Substitutions in a nanobody against a HigA family antidote protein

The target is a HigA family addiction module antidote protein from Candidatus Brocadiales.

Target sequence: MTRQPTHPGEILKEDVFPALKLKPSKAAEALQISRQYMSDILNCHKPLTPFLCLKVGKLAGNGPELWMNMQSKYNLWEAQQNRENQKILAGVPTLKDLESTLKG

Starting nanobody, numbered sequentially along the chain: QVQLQESGGGLVQAGGSLRLSCAASAASVSFAMMGWYRQAPGKERAAAAAAFSNGGTYAADSVKGRFTISRDNAKNTVYLQMNSLKPEDTAVYYCAALDLSGRGYRYWGQGTQVTVSS

In silico complex, binder last:
């Protein structure tokens, strides 16, 4: 079983927002996003956009890069688990594959 | 693979202090976050404190002013200084570390028992 990376919403839900005593509705207000989007982030259903990473980084005091990097790892994992992507990737050659073809 | 080794737990009277340490086996890995989480019997595990690699520390409201988290990035070690301990701090304390240089996993230690007697 392939383990999924930690979604940034998990860290916000478990670590950051409780430490700041921010309930989801107040966090949504502070971040200037809808309550539904905030809920989707905290339940790991939707990604942090780059602009949301900037807002979260300001709120949390640790800058946007950590949040963006977490989201990128999760997104890459998601793309890798997609069966249609796996079929397409099987057909993508390596550089060495292309070099072998050019010899012919 | 990252392995985390907690130490420093034990039995202490209320009002006392303990210092927890957690060292990660993968010294060449820079962790984006290291933290301490605790689980009392019959309760869900909850964050006690966390430290991010670029500064920024967080502590649960119930421990603010009493617990201080710090980290030594050169040793991949995180510490939790616990002062003014209360019986309600009794729990198994787990270390966790987030590795964003790899696949973005959060790794967990096996836990160390902290017991605070009244």
């Amino acid at each position: 079983m392939t383990r999924q990376p930690t979604h940034p919403g998990e860290i916000l839900k478990e670590d950051v927002f409780p430490a700041l005593k921010l309930k989801p509705s107040k966090a949504a207000e502070a971040l200037q996003i809808s309550r539904q989007y905030m809920s989707d982030i905290l339940n790991c259903h939707k990604p942090l956009t780059p602009f949301l990473c900037l807002k979260v980084g300001k709120l949390a005091g640790n800058g946007p890069e950590l949040w963006m990097n977490m989201q990128s790892k999760y997104n890459l994992w998601e793309a890798q688990q997609n069966r249609e992507n796996q079929k397409i990737l099987a057909g993508v050659p390596t550089l060495k594959d292309l070099e072998s073809t050019l010899k012919g | 693979q990252v392995q985390l080794q907690e130490s420093g737990g034990g039995l202490v009277q209320a009002g006392g202090s303990l210092r927890l340490s957690c060292a990660a086996s993968a010294a060449s890995v820079s962790f984006a976050m290291m933290g301490w989480y605790r689980q009392a019997p019959g309760k869900e595990r909850a964050a006690a404190a966390a430290a991010f690699s670029n500064g920024g520390t967080y502590a649960a409201d119930s421990v603010k002013g009493r617990f201080t988290i710090s980290r030594d990035n050169a040793k991949n070690t995180v510490y939790l200084q616990m002062n003014s301990l209360k019986p309600e701090d009794t729990a198994v304390y787990y270390c966790a570390a987030l590795d964003l240089s790899g696949r973005g996993y959060r790794y967990w230690g096996q836990g160390t028992q902290v017991t605070v007697s009244s």

All structures and effects on binding described here were predicted by computer, not measured in a laboratory.

1. The first design made G56->L in the nanobody's CDR2, where glycine had no steady target contact. It was expected to enhance affinity and became the incumbent. Leucine packed against target G61 and N62, probably covering loop surface that glycine could not reach, and framework Y37, R45 and A47 gained contacts with target E14.

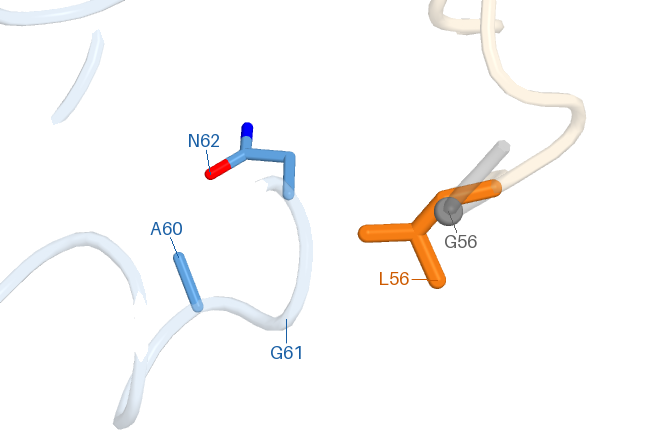
G56->L near target A60, G61 and N62, with the old side chain gray, the new one orange and target residues blue. The close-ups each come from a single predicted structure, whose polar contacts are dashed; the text counts only contacts that most of the models share.

2. Y58->L replaced a CDR2 tyrosine that lay against target V16, A19 and L20 and hydrogen-bonded to the A60 backbone. Expected affinity rose, and the substitution was carried forward. Leucine kept only the V16 and A19 contacts, so a compact aliphatic group apparently suited this nonpolar helix surface better, even without the hydrogen bond.

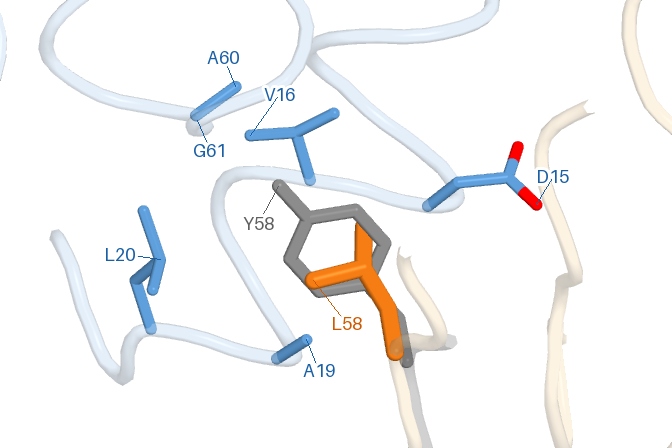
Y58->L beside target D15, V16, A19, L20, A60 and G61.

3. F52->Y added a hydroxyl to a CDR2 ring resting on target N62 and L66. This was expected to reduce affinity, and the incumbent stayed. Tyrosine retained only L66, while contacts elsewhere with target I11 and E14 were lost. The hydroxyl may have been awkward to accommodate, nudging the nanobody out of position.

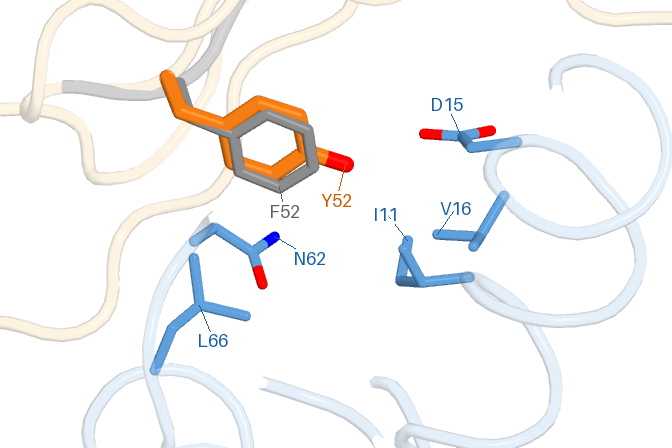
F52->Y among target I11, D15, V16, N62 and L66.

4. Next came N54->S/L56->I/G104->W/R106->K. In CDR2, N54 touched target N62, and L56 touched G61 and N62. In CDR3, G104 and R106 hydrogen-bonded through their backbones to target T6 and R3 respectively, and R106 formed salt bridges with E10, E14 and D15. The design was expected to reduce affinity sharply and was dropped. Tryptophan reached target L66, N69, M70 and K73, but lysine lost D15, and both CDR2 positions drew away from N62. Weaker charge pairing was one plausible cause among several.

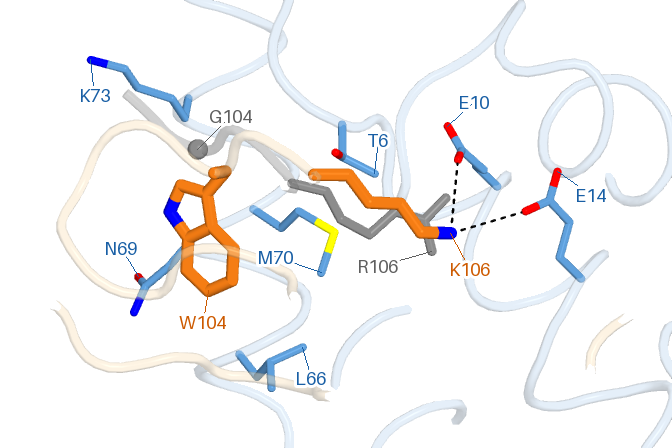
R106->K and G104->W with target T6, E10, E14, L66, N69, M70 and K73.

5. L56->K put a charge in place of the leucine lying on target G61 and N62. Affinity was expected to stay about the same, so leucine remained. Lysine still packed on G61, suggesting that its aliphatic stem could do much of leucine's job.

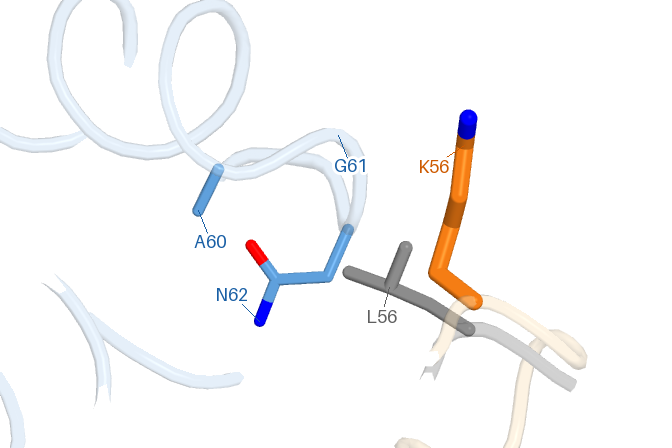
L56->K near target A60, G61 and N62.

6. Y107->D changed a CDR3 tyrosine that only grazed target R3. With no appreciable change in expected affinity, the incumbent stood. Aspartate formed a salt bridge with R3, but such pairs, if exposed, often gain little over their interactions with water.

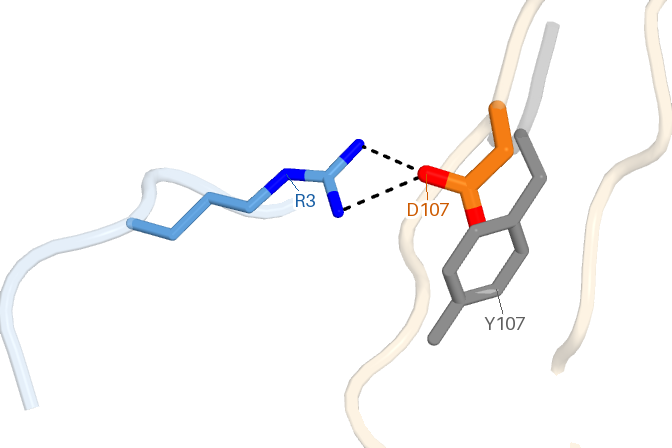
Y107->D beside target R3.

7. S30->R/N54->S/R103->G/G104->P involved all three CDRs. S30 had no steady contact, N54 packed on target N62, R103 brushed M1, P5 and K73, and G104 hydrogen-bonded to the T6 backbone. The combination was expected to reduce affinity and was not kept. Proline preserved the T6 bond and packed on target P5, M70 and K73, while R30 and S54 made no lasting contact. Framework Y37 and A47 lost target E14, which may have contributed, though no single substitution could be blamed.

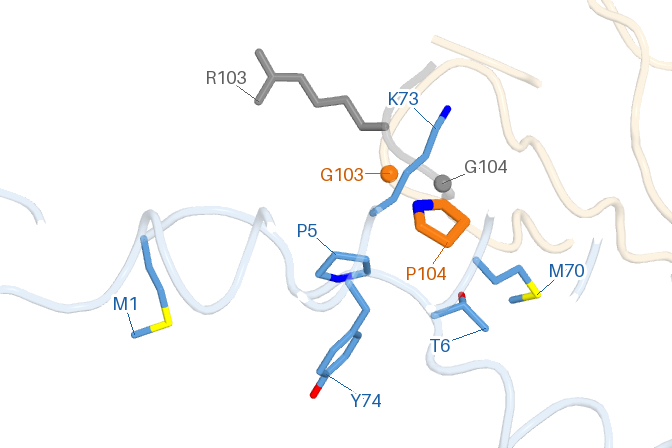
G104->P and R103->G with target M1, P5, T6, M70, K73 and Y74.

8. In N54->D/R103->G/Y105->I/Y107->D, the outgoing N54 rested on target N62 and CDR3's Y105 on M1, R3, Q4 and P5, while R103 and Y107 made only glancing contacts. This design was expected to enhance affinity, and all four substitutions entered the incumbent. Isoleucine packed on target R3 and Q4, D107 paired with R3, and the nanobody's Q1 also met R3; D54 and G103 hardly engaged the target. A better fit around R3, or less positive charge near R3 and K73, might have helped. Y107->D alone had been neutral, and the credit could not be assigned.

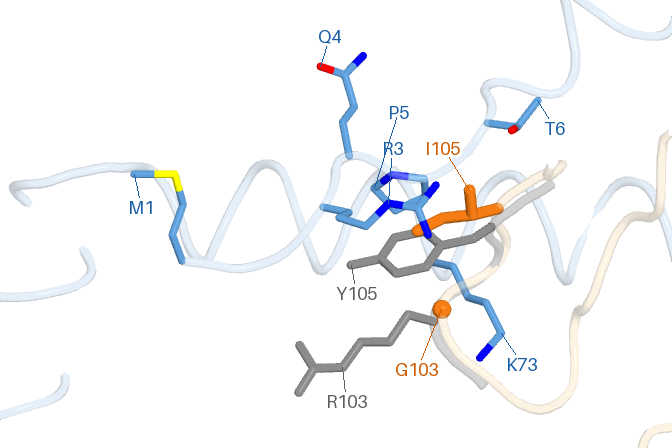
Y105->I and R103->G with target M1, R3, Q4, P5, T6 and K73.

9. A50->Y/L100->Q/G103->S/G104->Q followed. A50 in CDR2 skimmed target D15, and L100 in CDR3 packed on L66, N69, M70 and K73. G103 brushed target P5 and K73, and G104 bonded to the T6 backbone. Expected affinity fell steeply, leaving the incumbent in place. No reliable binding arrangement emerged, so new contacts could not be read. Losing the nonpolar leucine or crowding the small residues' sites were both possible causes.

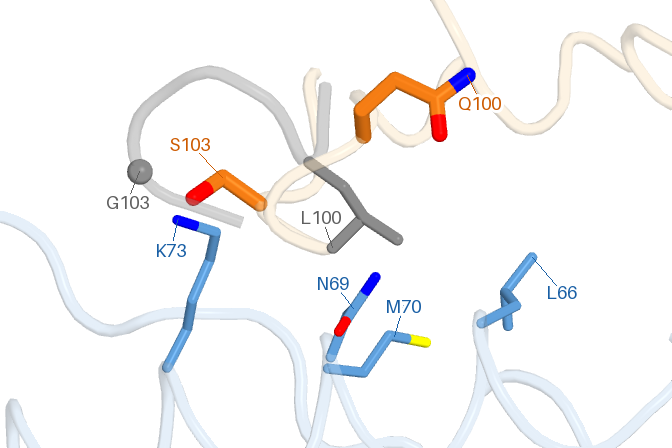
L100->Q and G103->S, laid onto the incumbent's pose, with target L66, N69, M70 and K73.

10. F52->Y/L100->I/R106->D/D107->E altered the nanobody's contacts with target L66 (F52), the L66 to K73 helix (L100), E10, E14 and D15 (R106), and R3 (D107). It was expected to reduce affinity greatly and was discarded. The model could not place this nanobody with confidence. Aspartate facing three carboxylates would probably be repelled, although F52->Y had already been unfavorable alone.

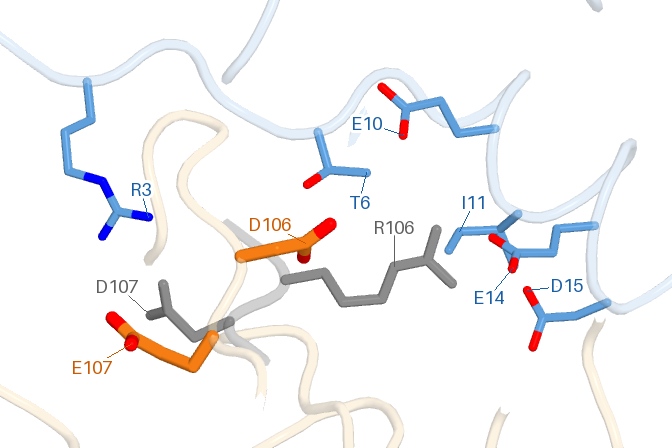
R106->D and D107->E, laid onto the incumbent's pose, with target R3, T6, E10, I11, E14 and D15.

11. D107->P replaced the aspartate paired with target R3. The expected effect was reduced affinity, so aspartate stayed. Proline made no steady contact, Q1 lost target R3, and neighboring R106 lost its backbone hydrogen bond to target T6. Since tyrosine had earlier done as well as aspartate, proline's constraint on the backbone may have mattered more than the missing charge.

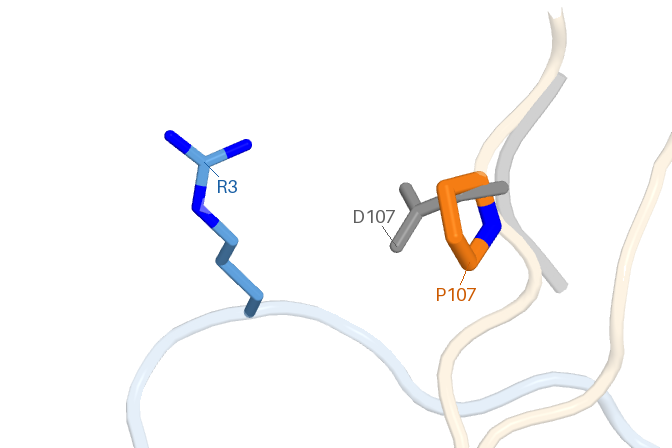
D107->P beside target R3.

12. L58->I exchanged the leucine on target V16 and A19 for its isomer. Expected affinity was essentially unchanged, and the incumbent held. Isoleucine kept both contacts and added target D15, suggesting that either branched shape fitted.

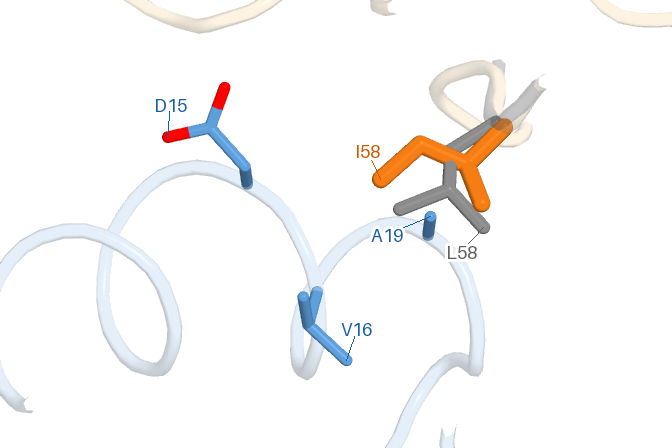
L58->I with target D15, V16 and A19.

13. F52->V removed the ring that rested on target L66. A large reduction in affinity was expected, and phenylalanine was retained. Valine sat against target D15 and V16 instead, and framework Y37, R45 and A47 all lost E14. Together with the tyrosine result, this suggested that a large, wholly nonpolar side chain helped set the nanobody's orientation.

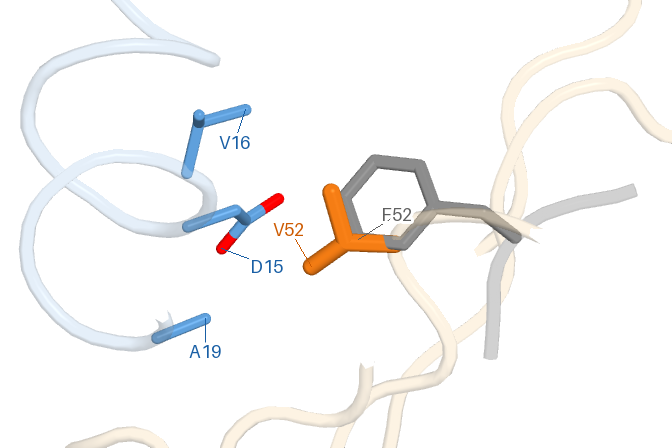
F52->V with target D15, V16 and A19, the incumbent laid onto the new pose.

14. L100->R changed the residue that packed on target L66, N69, M70 and K73 and hydrogen-bonded to K73 through its backbone. The substitution was expected to reduce affinity severely and was rejected. Arginine found no stable contact, nearby G102 lost its bond to target K73, and R45 lost its salt bridge to target E14. A positive charge probably suited neither the nonpolar patch nor the adjacent lysine.

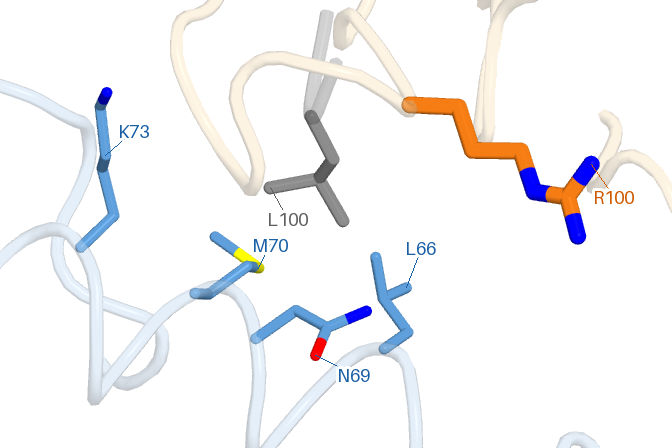
L100->R with target L66, N69, M70 and K73.

15. L56->R/L58->I/A59->N/R106->K combined three CDR2 substitutions with one in CDR3. L56 had touched target G61 and N62, L58 had covered V16 and A19, A59 had grazed A19, and R106 had bridged E10, E14 and D15. Expected affinity dropped substantially, and the incumbent remained. R56 hydrogen-bonded to the target's G61 backbone, but K106 lost E10, I58 lost V16, and framework K64 lost its bond to A19. As in design 4, lysine reached only part of the acidic cluster, a likely contributor that was never tested alone.

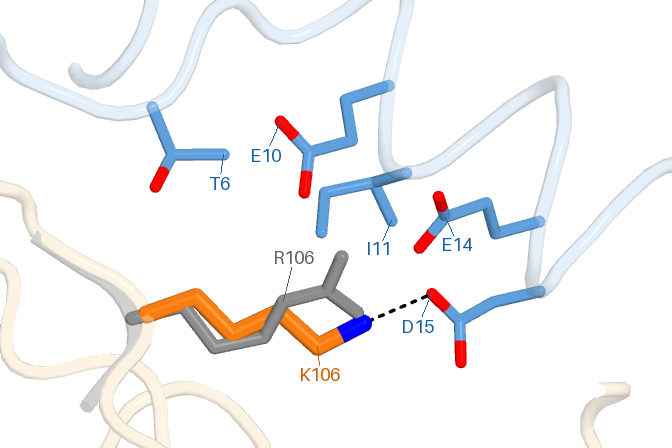
R106->K with target T6, E10, I11, E14 and D15.

16. R106->Q neutralized the residue that bridged target E10, E14 and D15 and packed on T6 and I11. This alone was expected to reduce affinity drastically, so arginine was kept. No dependable pose was found. The likeliest reading was that the acidic cluster needed a positive partner, with arginine's broad guanidinium group able to span all three carboxylates.

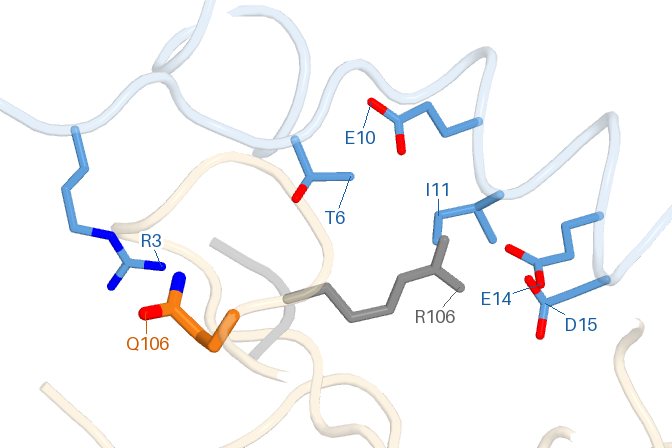
R106->Q, laid onto the incumbent's pose, with target R3, T6, E10, I11, E14 and D15.

The best design overall was design 8, carrying N54->D/G56->L/Y58->L/R103->G/Y105->I/Y107->D. It was expected to bind far more strongly than the starting nanobody, and its interface was predicted with confidence.

Final sequence: QVQLQESGGGLVQAGGSLRLSCAASAASVSFAMMGWYRQAPGKERAAAAAAFSDGLTLAADSVKGRFTISRDNAKNTVYLQMNSLKPEDTAVYYCAALDLSGGGIRDWGQGTQVTVSS

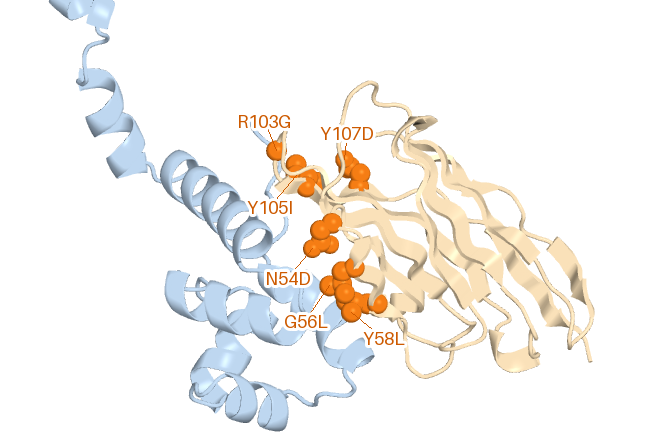
The final complex, with the target pale blue, the nanobody pale orange and side chains that differ from the start as orange spheres.

For this target, the predictions favored three nanobody anchors: arginine at 106 against target E10, E14 and D15, leucine at 100 on the L66 to K73 helix, and phenylalanine at 52 on L66. Around them, they favored leucine or isoleucine at 58 over target V16 and A19, and leucine or lysine rather than glycine at 56 over G61. The best design also retained framework contacts from Y37, R45 and A47 to target E14 and D15, and CDR3 backbone hydrogen bonds to target T6 and K73. D54, G103, I105 and D107 were favored only as a group. The predictions argued against losing the positive charge at 106, introducing one at 100, shrinking or hydroxylating the ring at 52, and placing proline at 107. Lysine at 106 was also suspect, though it was only tried alongside other substitutions.